# Shaping a nanobody against a DUF3567 protein

The starting design is a 115-residue nanobody that sits against a largely helical surface of its target, a DUF3567 domain-containing protein from unclassified Betaproteobacteria.

Target sequence: MNVVFNSPYYQVLEYPEFNAFELVNHTRSTGALIQGEMASVLRANLQNLFAVDPTGEDVDEMIGGYEALMNLPVRYH

Starting design: QVQLVESGGGLVQAGGSLRLSCAASGFTFNNYLLYWYRQAPGKEREWVAAINVESGATEYADSVKGRFTISRDNAKNTVYLQMNSLKPEDTAVYYCYVYKRRKYWGQGTQVTVSA

Predicted structure:
Amino acid sequence: MNVVFNSPYYQVLEYPEFNAFELVNHTRSTGALIQGEMASVLRANLQNLFAVDPTGEDVDEMIGGYEALMNLPVRYH
Amino acid sequence: QVQLVESGGGLVQAGGSLRLSCAASGFTFNNYLLYWYRQAPGKEREWVAAINVESGATEYADSVKGRFTISRDNAKNTVYLQMNSLKPEDTAVYYCYVYKRRKYWGQGTQVTVSA
């Protein structure tokens, strides 16, 4: 498990062994497990985004597009 | 200017099918998620399906898995929701939705499923 990004709004955790991401909405204390093809797409997009030295707001913007999927209760660490 | 226009709603008997369309205009960027939401009377809006418009990757809410299919026609800049095996509890106004810098909603299209 790798913490890829954390802001006041979102956290992004990567689980490389399972080709998965956990996306957390801090405001609502909810999250989503993103797997399969959608996880592969997200990984490529994050790699491209981080290659150009993004602001925290740029990353929040990308993850915010997934916010609707973040509908399950989660525990923070 | 981003605009989303839904169409294809109507009245259908339980067990029937409808196909909704969401015509999108006013944006040219790639790699975004487009969602179908629905809102039944007296309830909060809930998402039912999502598609990454560039890759075609999809997700579905558990309540519609196996019955609904989201798809895209890139040449027409249109996203579809094929709804099969419809149930009375699918009755709602269906909206398409995109987030890019801000939230964009269509006007909605009514789907009514009679018993």

All structures and binding changes here come from computer prediction, not measurement. Numbering runs sequentially along each chain, not by an antibody scheme. Each round is compared with the best design so far.

In the binder's CDR1 loop, Leu33 rests on target Met38 and Tyr66, while Tyr35 joins framework Tyr37 and Trp47 around target Ala68 and Leu69. CDR2 covers target Glu37, Met38 and Val41, and CDR3 reaches target Glu61.

## Y35F

Is Y35F a help, a hindrance, or neither for binding? A predicted hindrance. Binder Tyr35 hydrogen-bonds to the backbone of target Gly65. Phenylalanine lacks the necessary hydroxyl, and the variant cannot be placed reliably. A large ring may suit this spot only when it makes that bond.

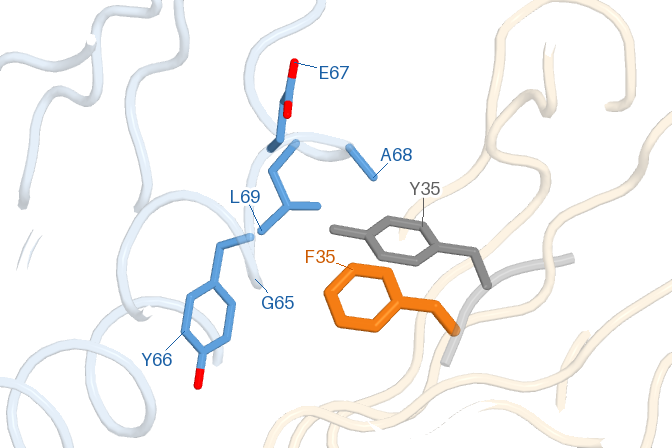
Y35F beside target Gly65, Ala68 and Leu69, with the old side chain gray, the new orange and target residues blue. In every panel, a dashed line is a polar contact in that particular model; a bond that most other predictions lack is treated as absent in the text.

## N31Y

Does N31Y make the nanobody bind better? No, predicted binding is far worse. Asn31 in CDR1 touches and hydrogen-bonds to target Asn45. With tyrosine, no dependable complex emerges, perhaps because the ring is too bulky.

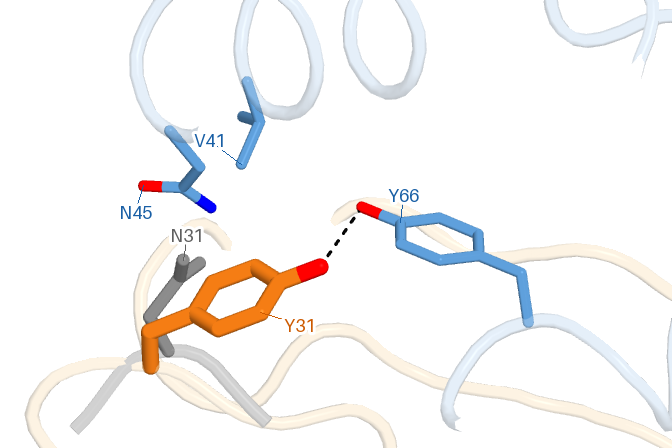
N31Y near target Val41, Asn45 and Tyr66.

## S55A and Y99D

Is weaker binding predicted for S55A with Y99D? Yes, predicted binding is much weaker. Binder Ser55 touches target Val41, while binder Tyr99 lies over target Gly64 and Gly65 and hydrogen-bonds to Glu61. The variant's placement is uncertain. Aspartate might repel that glutamate, but either swap could be responsible.

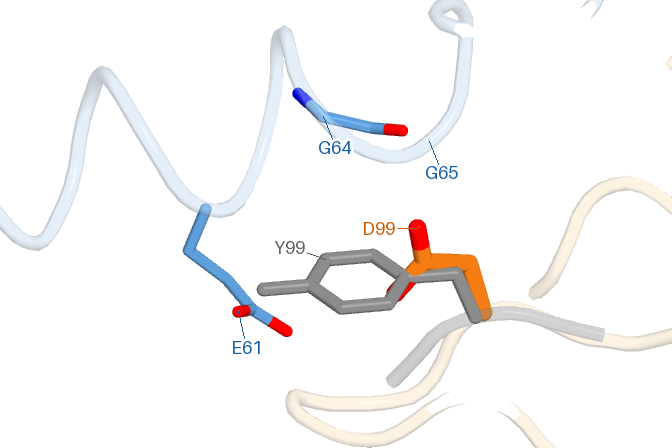
Y99D, laid onto the earlier pose, near target Glu61, Gly64 and Gly65.

## N52R

What is the verdict on N52R? A large hindrance to predicted binding. Asn52 in CDR2 only grazes target Val41 and Tyr66. Long, charged arginine may fit poorly beside these largely nonpolar groups, and the variant finds no convincing position.

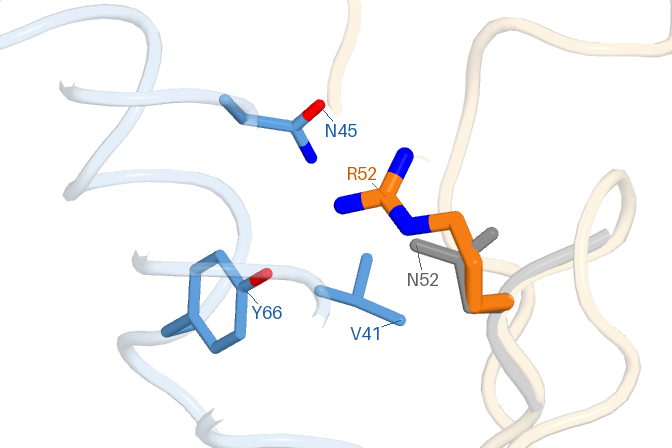
N52R, overlaid on the earlier pose, near target Val41, Asn45 and Tyr66.

## Y35W

Does Y35W improve binding? No, modelled binding falls sharply. Tryptophan drops the hydroxyl that bonds to target Gly65 and may crowd Ala68 and Leu69, though there is no trustworthy pose to confirm this.

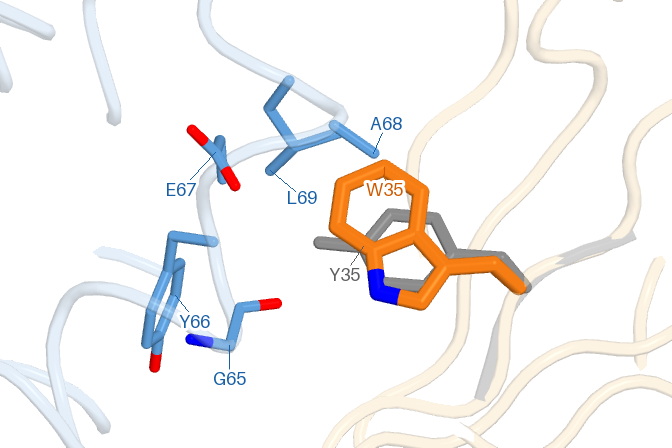
Y35W, laid onto the earlier pose, beside target Gly65 through Leu69.

## N52D and Y99A

Is the variant with N52D and Y99A expected to bind less well? Yes, weaker binding is predicted. Aspartate brings charge near target Val41, and alanine removes the side chain that bonds to target Glu61. The new arrangement is unclear, and the effects cannot be separated. The starting design remains the best so far.

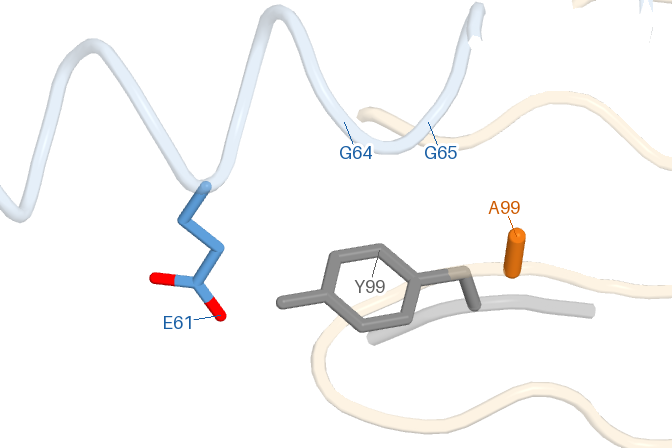
Y99A near target Glu61, Gly64 and Gly65.

## Y99K

Does Y99K help, hinder, or do neither? It helps predicted binding. Where tyrosine bonded to target Glu61, lysine hydrogen-bonds to target Tyr10 and lies against Glu67, forming a salt bridge. Binder Arg101 also trades its backbone hydrogen bond to target Glu61 for salt bridges with Asp58 and Glu61. Positive charge seems to suit this acidic patch, and Y99K is kept.

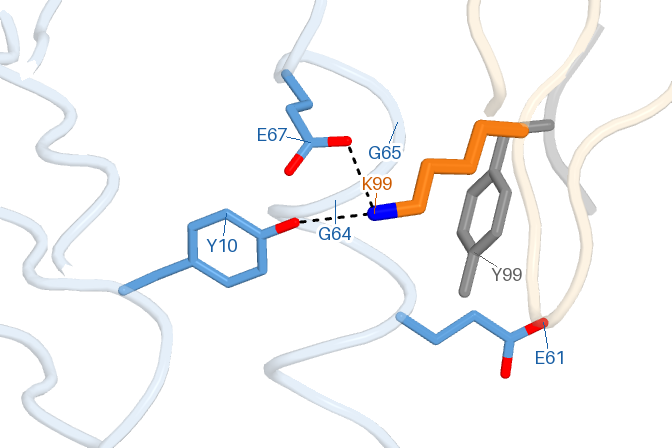
Y99K among target Tyr10, Glu61 and Glu67.

## F29D

Does adding F29D strengthen binding? Yes, predicted binding goes up. Neither residue at this CDR1 position steadily touches the target, and binder Asn31 and Lys99 lose their packing against target Asn45 and Glu67, respectively. The contacts do not explain the gain. F29D joins Y99K.

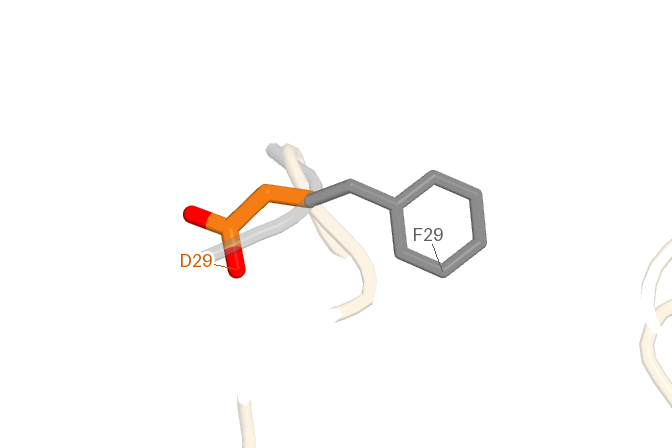
F29D, with no target residue close enough to draw.

## E59Y

Should E59Y bind less well than the best design so far? Yes, its predicted binding is far weaker. Glu59 in CDR2 leans on target Met38 and Leu69. A rigid ring may not fit where flexible glutamate does, and the variant has no reliable placement.

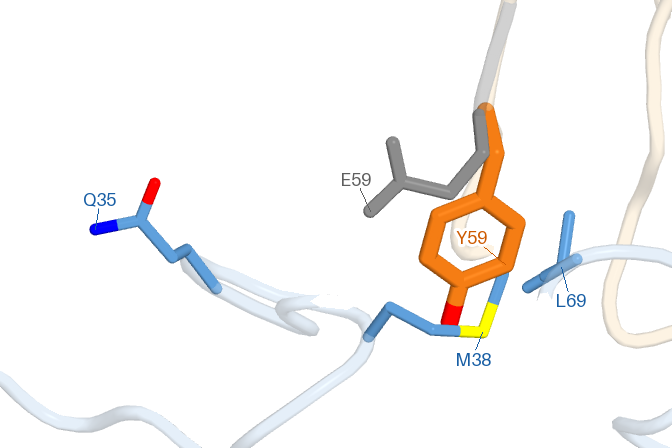
E59Y, overlaid on the earlier pose, near target Gln35, Met38 and Leu69.

## K100N

Is K100N a help or a hindrance? Neither, really, in the prediction. Both lysine and asparagine at this CDR3 position merely brush target Glu61, so the charge appears dispensable. The swap is dropped.

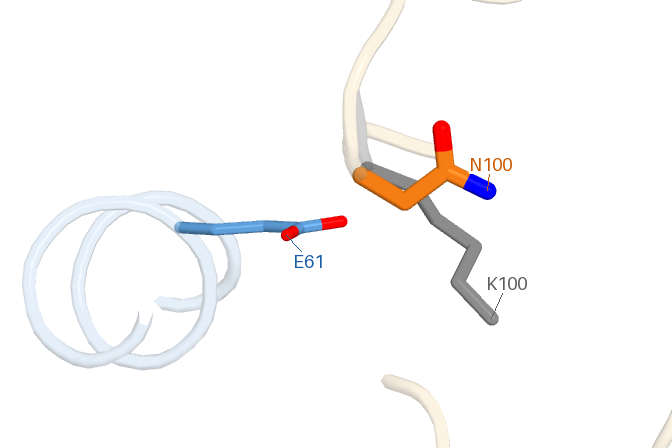
K100N near target Glu61.

## N31L

Does N31L give better binding? No, computed binding stays about the same. Leucine loses the hydrogen bond to target Asn45 and makes no lasting contact. In possible compensation, binder Glu54 bonds to that asparagine, and binder Lys99 settles against target Glu67 again. The binder keeps Asn31.

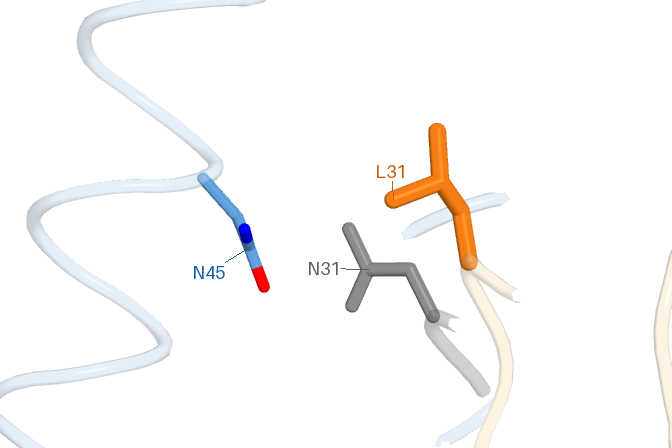
N31L beside target Asn45.

## A57Y

Would one expect A57Y to weaken binding? Yes, a large loss is predicted. Little Ala57 in CDR2 nestles against target Glu37 and Met38. Tyrosine yields no credible docking arrangement, plausibly for lack of room.

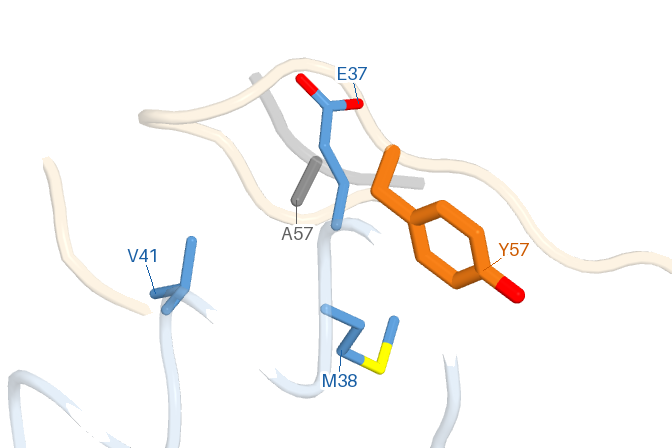
A57Y near target Glu37, Met38 and Val41.

## N52H and K100R

What is the verdict on N52H with K100R? A help to predicted binding. Binder Asn52 only skims target Val41 and Asn45, whereas histidine sets its ring against Val41. Binder Arg100, like the lysine before it, hardly reaches target Glu61. The added packing may matter, but neither swap is tested alone. Both are carried forward.

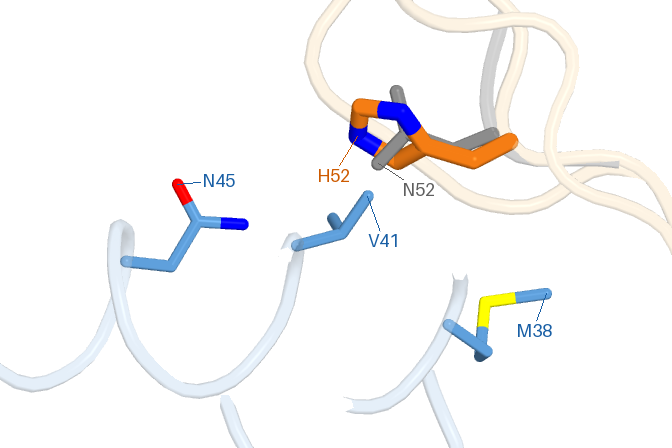
N52H near target Met38, Val41 and Asn45.

## Y35T and R100H

Do Y35T and R100H together improve binding? No, predicted binding is about level. Threonine still touches target Ala68 but gives up Leu69 and the Gly65 hydrogen bond, while binder His100 makes no steady contact.

Neighbors may compensate: binder Leu33 shifts from target Tyr66 to Leu69, and binder Trp47 and His52 pick up target Ala68 and Met38, respectively. That hydrogen bond thus appears dispensable in this setting. Neither swap is kept.

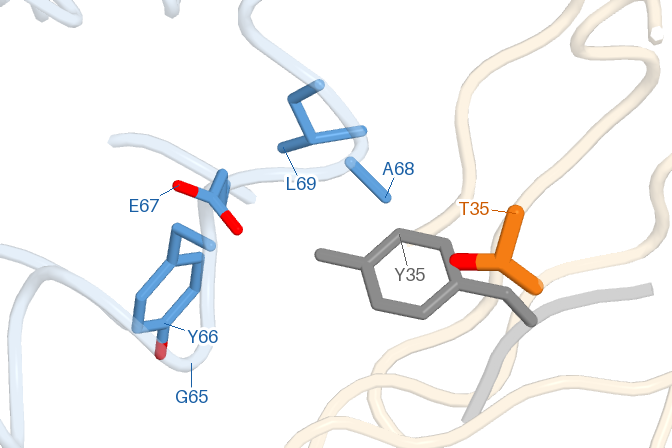
Y35T beside target Gly65, Ala68 and Leu69.

## H52G

Should we anticipate a loss from H52G? Yes, predicted binding is weaker. Glycine removes the ring resting on target Val41. Binder Ser55 takes up that contact, but binder Asn31 loses its bond to target Asn45, and binder Leu33 and Glu59 leave target Met38 and Leu69, respectively. His52, which stays, may help seat the binder's loops.

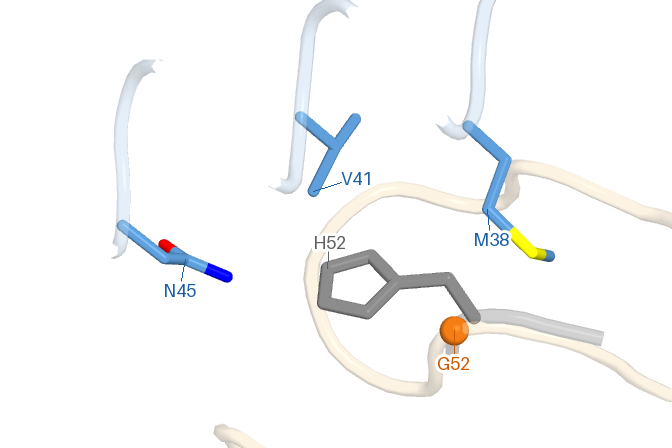
H52G near target Met38, Val41 and Asn45.

## E59P

Is E59P helpful, harmful, or neither? Very harmful to predicted binding. Proline touches target Met38 instead of Leu69, and binder Arg101 regains its backbone bond to target Glu61. These modest shifts hardly explain the loss, though proline may strain the binder's backbone. The swap is discarded.

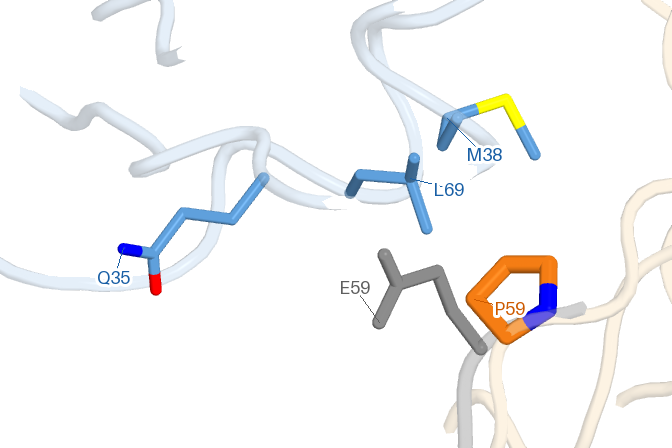
E59P near target Gln35, Met38 and Leu69.

## K103R

Does K103R make binding stronger? No, modelled binding is about unchanged. Lys103 in CDR3 scarcely meets target Glu67, while arginine forms a salt bridge with it. Binder Lys99 already pairs with that glutamate, so another partner may add little. The swap is left out.

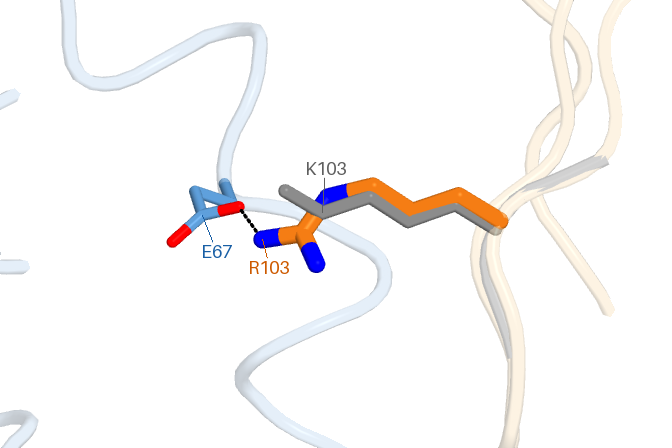
K103R beside target Glu67.

## The resulting design

The best design overall carries F29D, N52H, Y99K and K100R. It is predicted to bind far better than the start, with a confidently modelled interface.

Final sequence: QVQLVESGGGLVQAGGSLRLSCAASGFTDNNYLLYWYRQAPGKEREWVAAIHVESGATEYADSVKGRFTISRDNAKNTVYLQMNSLKPEDTAVYYCYVKRRRKYWGQGTQVTVSA

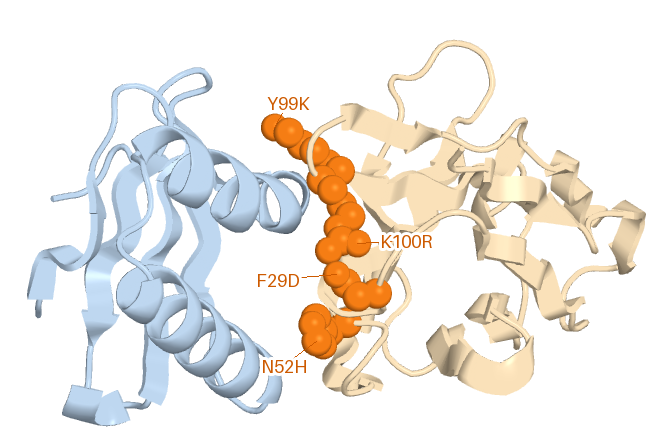
The final complex, with the target pale blue, the binder pale orange and changed side chains as orange spheres.

## What this target wants

The predictions favor nonpolar and aromatic cover for target Met38, Tyr66, Ala68 and Leu69, supplied by binder Leu33, Tyr35, Tyr37 and Trp47. In CDR2, they favor histidine at 52 against target Val41, small alanine at 57 and glutamate at 59. In CDR3, they favor positive Lys99 facing target Tyr10 and Glu67, with binder Arg101 against target Glu61. Binder Asp29 is preferred for reasons the contacts leave open, while positions 100 and 103 tolerate the swaps tried.

On the binder, the predictions disfavor tyrosine at 31, 57 or 59, proline at 59, and arginine or glycine at 52. Position 35 fares poorly with phenylalanine or tryptophan, although threonine is tolerated alongside R100H. An acid at 99 is also suspect, though it is tried only in a pair.